Designing a minibinder against a DUF1127 domain-containing protein

The target is a DUF1127 domain-containing protein from Roseobacteraceae, and the sequence used here may be a single domain of it. The binding site is mostly helical, with some loop, and mixes nonpolar side chains with charged and polar ones.

Target sequence: MAHALSNTSIGFGPNSSVSKLVTAFKTARARRAIFAQTYSELASLNDRELADIGVARSNIRAIAKKHAESAL

Starting binder, 77 residues: SEAEKALEAMLKYLEKYMSPRLAKLIKTIFRPPILKGDAEMAVEIAKLFGSPPLQEFIEAYLRRQGRDEYVEILKAQ

Predicted structure:
Amino acid sequence: MAHALSNTSIGFGPNSSVSKLVTAFKTARARRAIFAQTYSELASLNDRELADIGVARSNIRAIAKKHAESAL
Amino acid sequence: SEAEKALEAMLKYLEKYMSPRLAKLIKTIFRPPILKGDAEMAVEIAKLFGSPPLQEFIEAYLRRQGRDEYVEILKAQ
Repeated sequence: MAHALSNTSIGFGPNSSVSKLVTAFKTARARRAIFAQTYSELASLNDRELADIGVARSNIRAIAKKHAESAL
Repeated sequence: SEAEKALEAMLKYLEKYMSPRLAKLIKTIFRPPILKGDAEMAVEIAKLFGSPPLQEFIEAYLRRQGRDEYVEILKAQ
């Protein structure tokens, strides 16, 4: 392990400062991936398909952002 | 999982009675670890899109499942 670079109580247990940083990074990466997929799926719909599901094309980005923010 | 089964059941109903394209889209964007309990999932889907026809569909679905408490949550939006 990167034992004592800071030589503190920063351990590698489930609630350590290092573990929290890794979790935050993984969470941010996962959220970005959810945004990209959701945006791509909605953007692939033509105007008729969007109208059929009651979604305005101008709202696609906000929907993808909302999904990414609430999914995790 | 229970959440996957619940989502699939709702999506089959959505595919049959509303939109196969929407059902496929929802299945694509609502995957583990995102999934929640059955009625919670339905509410989250309805809230996400802000679509009146989808909300009406989901309210009807929830009533058919005997989950009127979640219909009231949606209406409070």

All structures and effects described here are computed rather than measured, with each effect resting on how a structure prediction model rates the interface. Each variant is compared with the parent, meaning the best design up to that point, and edits always refer to the binder.

In the starting model, most contacts come from the binder's second helix. Its R21 pairs with target E49, its L22 and L25 lie against target I53, E41, L42 and L45, and its I29, F30 and I34 gather around target H67. Binder residues in the third helix and the following loop reach target I53 to V55 and I63 to H67.

The first variant combines R21→Y with I34→G and is predicted to impair binding severely. In the parent, R21 forms a salt bridge with target E49, while binder I34 rests against the target's own I34, H67 and A71. Tyrosine has no positive charge to offer, and glycine both removes a nonpolar side chain and tends to loosen a helix. The model cannot place this variant reliably, so there are no new contacts to inspect, and either edit could be responsible.

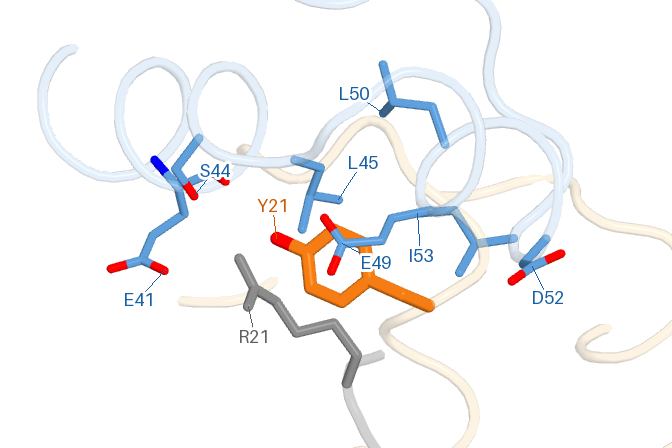
R21→Y laid onto the parent's pose near target E41, L45, E49 and I53, with the old side chain in gray, the new one in orange and target residues in blue. Only one of the repeated predictions is pictured each time, with dashes for its possible hydrogen bonds; the description keeps to bonds found in a majority of the models.

L25→F, made alone, scores far below the parent. The leucine sits on the second helix against target E41, L42 and L45, and with phenylalanine there the binder has no dependable pose. Both side chains are hydrophobic, so the likely difficulty is shape: a broad, rigid ring may not fit where the smaller leucine does.

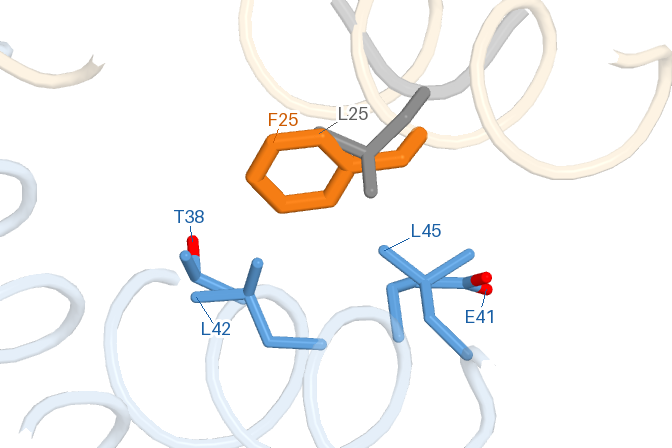
L25→F beside target T38, E41, L42 and L45.

Another aromatic substitution, I34→F, is expected to hurt a great deal. The parent's contacts from this position to target I34, H67 and A71 give way to an uncertain placement of the binder. As a single edit, it shows that the starting design is sensitive here, and it suggests that extra nonpolar bulk cannot stand in for the fit of isoleucine.

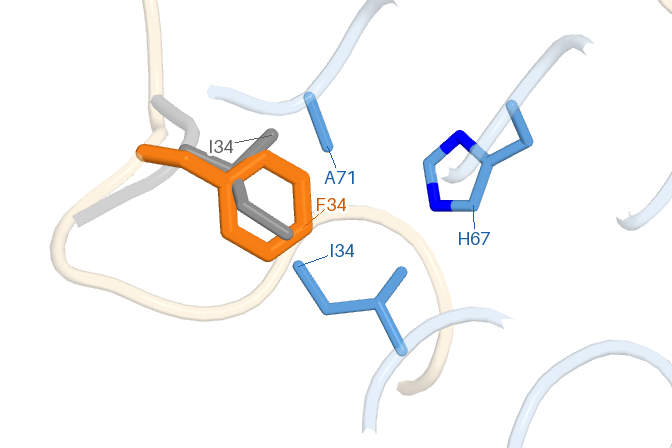
I34→F with target I34, H67 and A71.

With T28→I, affinity is expected to fall sharply. T28 lies on the second helix against target E41, and the isoleucine version yields no trustworthy complex. The edit keeps a branched side chain but trades the hydroxyl for a larger hydrocarbon group, which may be a poor neighbour for a glutamate. No hydrogen bond from T28 to the target is seen in the parent, so this explanation is tentative.

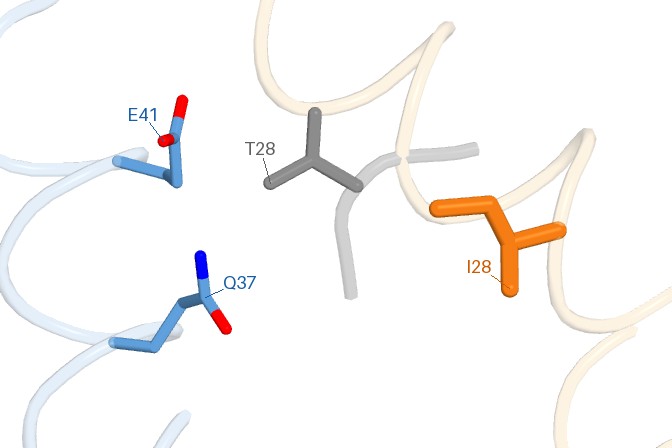
T28→I overlaid on the parent's pose, next to target Q37 and E41.

The pair L25→R and S51→G is predicted to be very harmful. Arginine could in principle reach target E41, but it also brings a charge to the spot where leucine covers target L42 and L45. In the loop after the third helix, S51 donates or accepts a hydrogen bond at the backbone of target I53 and touches G54, and glycine has no side chain for either job. No clear pose emerges to tell the two effects apart.

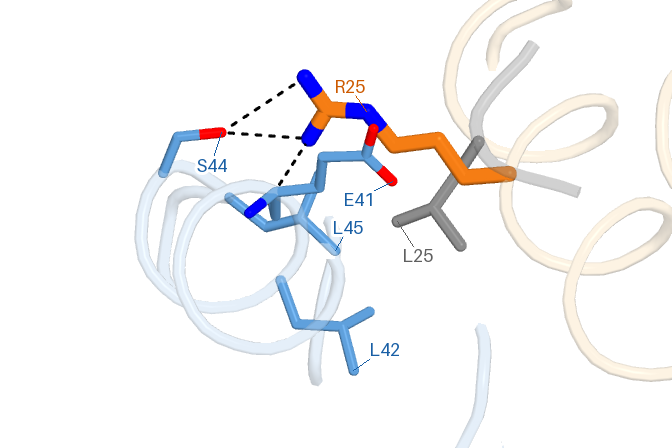
L25→R among target E41, L42, S44 and L45.

A variant carrying R21→Q and K47→R scores well below the parent, by a large margin. Glutamine is polar but neutral, so it cannot keep the salt bridge to target E49. K47, on the third helix, has a backbone hydrogen bond with target K66 that arginine might be expected to preserve. The lost charge is the easier explanation, but the binder's position is unresolved and neither edit is tested alone.

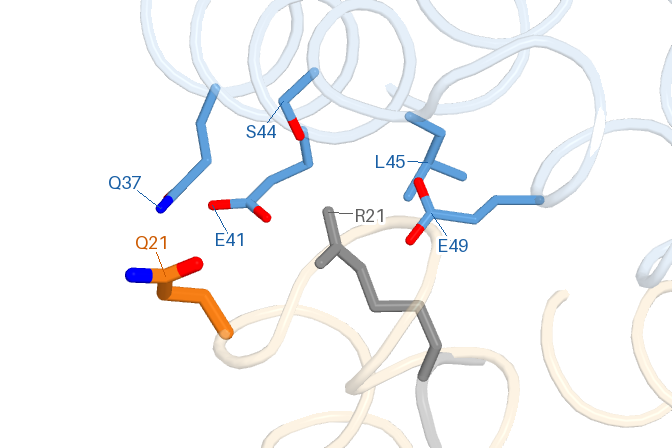
R21→Q superimposed on the parent's pose, with target E41, S44, L45 and E49.

R21→Y returns together with R31→S, and the combination is expected to reduce affinity greatly. Both arginines make polar contacts from the second helix, R21 with target E49 and R31 through a hydrogen bond to target Q37. Serine is probably too short to span the same distance. Losing both long, positive side chains may weaken the attraction to this partly acidic surface, although the model offers no settled arrangement in which to check.

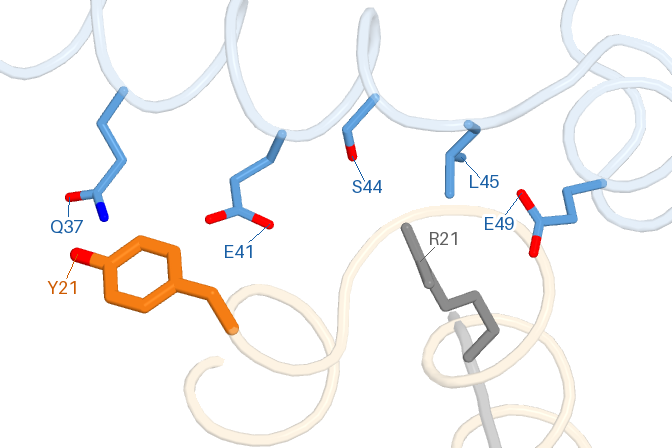
R21→Y placed on the parent's pose, near target Q37, E41, L45 and E49.

Making F30→Q and K47→F together is predicted to impair binding heavily. F30 lies against target H67, and glutamine gives up the aromatic surface for that contact. At position 47, next to target K66, a ring replaces a flexible, charged side chain. The variant does not dock convincingly, and the loss cannot be assigned to one position.

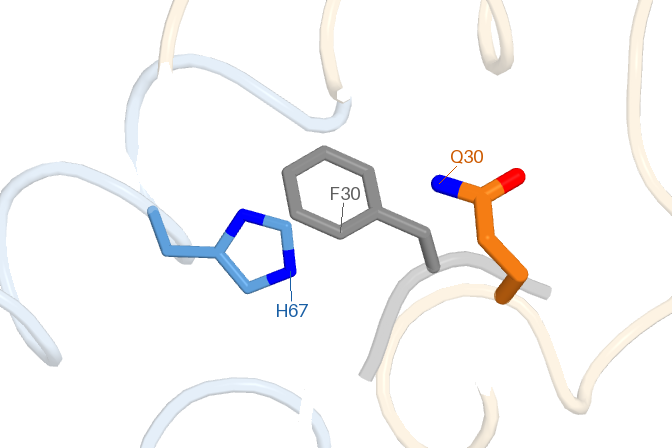
F30→Q laid onto the parent's pose beside target H67.

L25→I with L35→Q also scores far below the parent. Isoleucine has the size and hydrophobicity of leucine, but branches closer to the backbone and so presents a different shape to target E41, L42 and L45. L35, also on the second helix, has no persistent contact with the target, so any effect of glutamine there may act through the binder's own fold. With no reliable pose, this result alone cannot separate those possibilities.

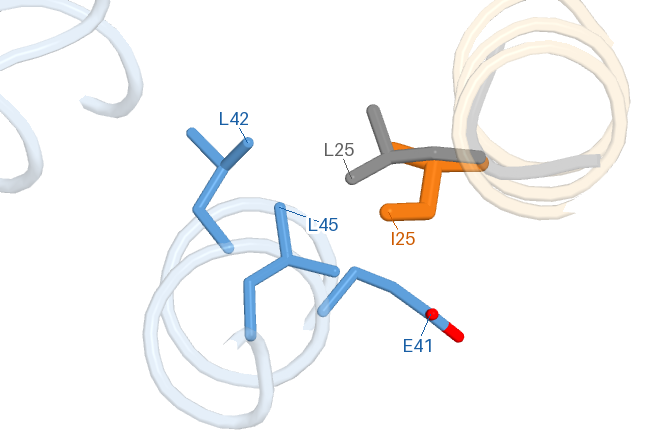
L25→I against target E41, L42 and L45.

The single edit I34→T is expected to hurt badly. Threonine keeps the branching of isoleucine but is smaller and more polar, and the model no longer finds a definite way to seat the binder. Taken with the phenylalanine and glycine variants, this suggests that the starting pose needs a medium-sized aliphatic side chain against target I34, H67 and A71.

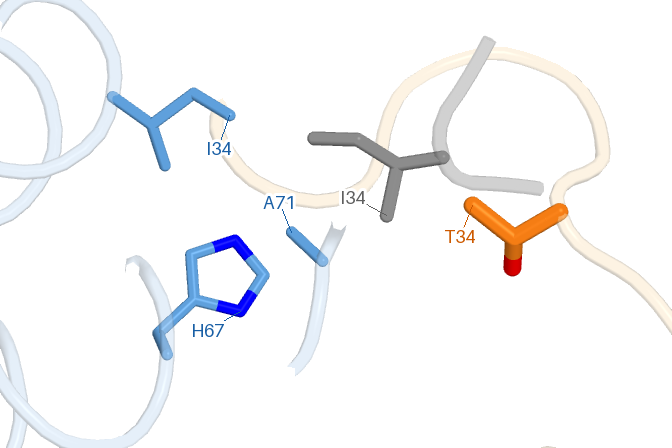
I34→T facing target I34, H67 and A71.

Introducing two aromatic residues, R21→W and I34→F, is predicted to be strongly harmful. Tryptophan cannot form the salt bridge to target E49, phenylalanine again replaces the isoleucine by target H67 and A71, and the resulting pose is uncertain. Since I34→F causes a large drop by itself, this variant says little about tryptophan at position 21.

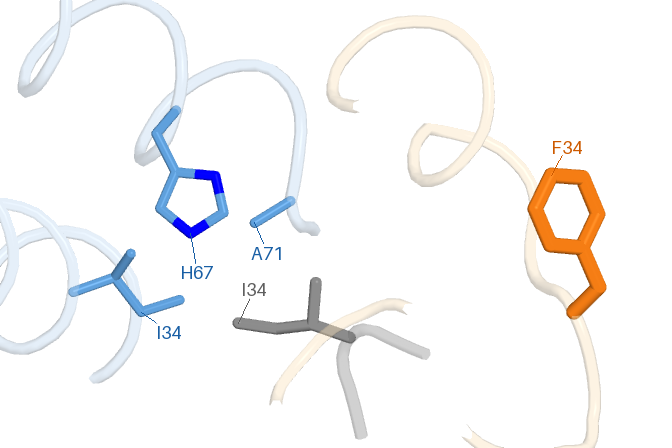
I34→F overlaid on the parent's pose, with target I34, H67 and A71.

For R21→K combined with F30→D, the expected reduction in affinity is again large. Lysine retains the charge that pairs with target E49, though with less reach and fewer hydrogen-bonding options than arginine. Aspartate replaces the ring on target H67 with a small, charged group that is unfavorable in helices. The binder cannot be positioned with any certainty. Keeping a positive charge at position 21 is not enough for this pair, but F30→D could account for the whole effect.

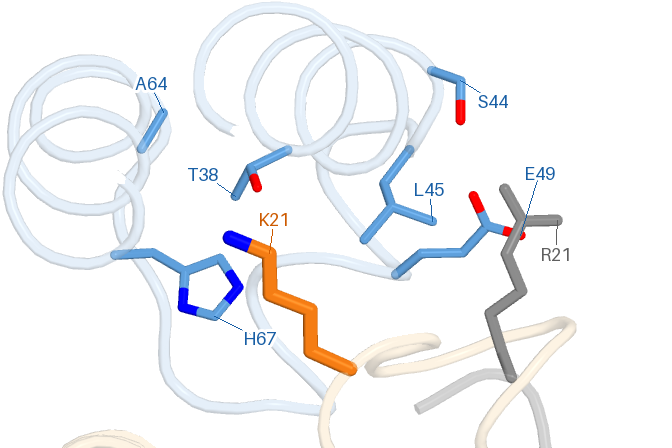
R21→K set on the parent's pose, with target S44, L45, E49 and H67 among the residues drawn.

S19→Y scores far below the parent. S19 sits in the loop just before the second helix and only grazes target I53, yet the tyrosine variant has no credible pose. So slight a contact does not explain the result. Serine often caps the start of a helix, and losing such a cap or crowding the loop are possible causes.

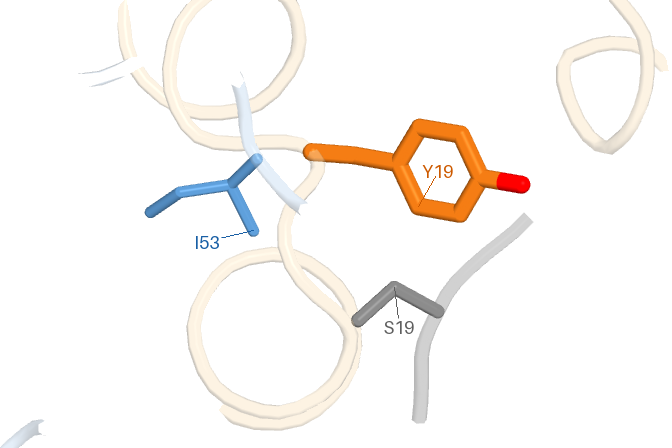
S19→Y near target I53.

L25→I paired with A60→D is predicted to improve binding. I25 touches the same target residues as the leucine, E41, L42 and L45, while position 60, on the fourth helix, has no lasting target contact before or after. Elsewhere, binder F49 gains a contact with target L42 and binder I29 loses one with target E41, which suggests a small adjustment in packing. Neither edit can take the credit alone. Isoleucine is evidently acceptable at position 25 in this setting, which casts suspicion on L35→Q in the earlier pair, unless D60 is compensating. Both edits are carried forward in the new parent.

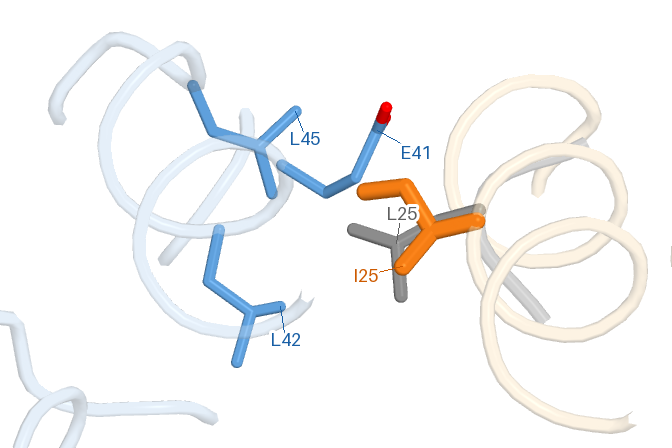
L25→I with target E41, L42 and L45.

Added to that parent, K16→G is expected to enhance affinity greatly. Position 16 is on the first helix, and neither lysine nor glycine makes steady contact with the target. Instead, the pose shifts. Binder L22 gains contacts with target L45, E49 and D52, while R21 loses a hydrogen bond to target S44 and a contact with target L45 that it has in the parent, and I25 leaves target L42. Glycine allows backbone angles that other residues resist, so it may let the turn into the second helix relax and seat L22 more fully. That mechanism is an inference, but the gain belongs to this single edit, and the variant becomes the parent.

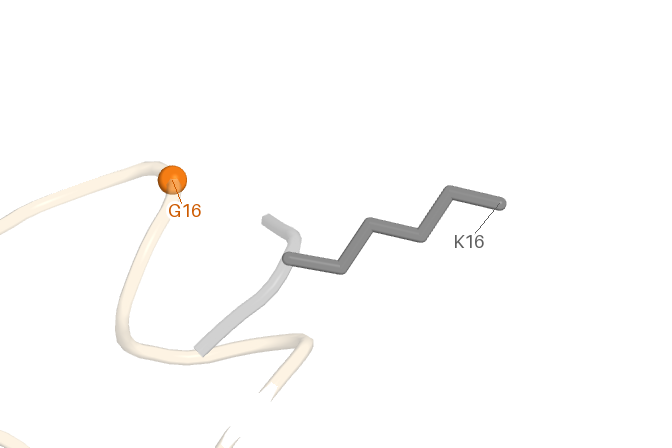
K16→G with the old binder laid onto the new pose, and no target residue close enough to be drawn.

I26→V together with K27→V is predicted to be harmless, scoring about level with the parent. Both positions are on the second helix. The shorter valine at 26 still rests on target I53, and position 27 stays without a regular target contact. Binder I25 loses its contact with target L45, at no evident net cost. With nothing gained, these edits are not kept.

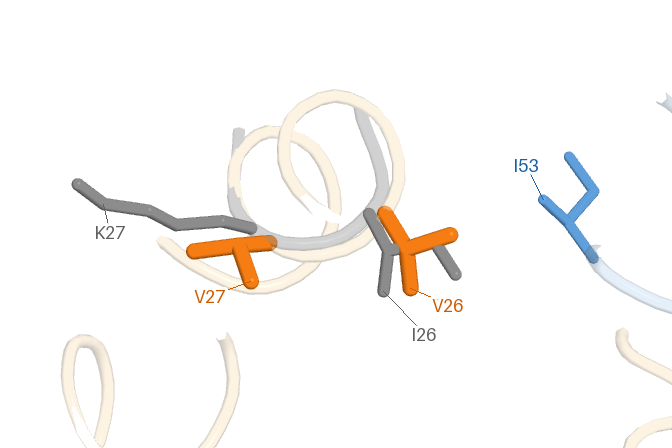
I26→V and K27→V, with target I53.

The best design overall carries K16→G, L25→I and A60→D. It scores far above the starting binder, and its interface is modelled with confidence.

Final sequence: SEAEKALEAMLKYLEGYMSPRLAKIIKTIFRPPILKGDAEMAVEIAKLFGSPPLQEFIEDYLRRQGRDEYVEILKAQ

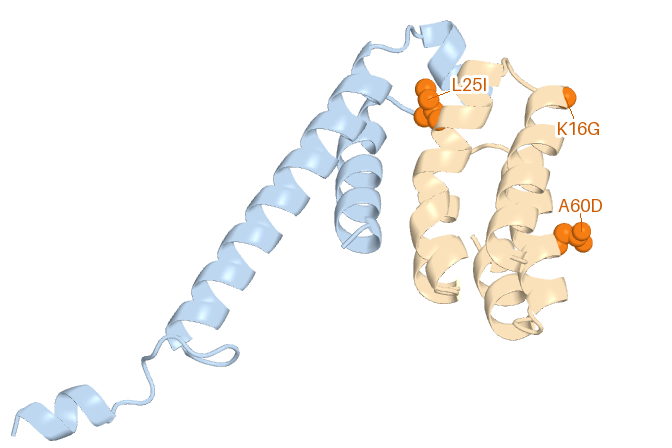
The final complex, with the target in pale blue, the binder in pale orange and the side chains that differ from the start as orange spheres.

For this target, the predictions favor a nonpolar face bordered by complementary charges. Binder M18, L22 and I26 cover target I53, with L22 also reaching L45, E49 and D52, and valine appears tolerable at 26. Position 25 suits a medium aliphatic side chain against target E41 and L45. Binder I29, L48 and F49 converge on target I63, with I29 also touching L42 and F49 touching V55. Binder P32, M41 and I45 cover the stretch from target K66 to A71.

Around this face, the final model pairs a positive R21 with target E49 and a negative E44 with target K66. Every variant replacing R21 scores far lower, though each has a second edit. Binder K36 hydrogen-bonds to the backbone of target S70 and L72, and backbone hydrogen bonds link binder I29, L48 and G50 to target H67, N59 and G54. Many of these positions are never edited, so their roles rest on the model alone.

The predictions favor glycine at 16, away from the target, and argue against phenylalanine at 25, tyrosine at 19, isoleucine at 28, and phenylalanine or threonine at 34. Those cautions come from the starting design, and positions 19, 28 and 34 are not among the final contacts, so they may not transfer fully to the shifted pose.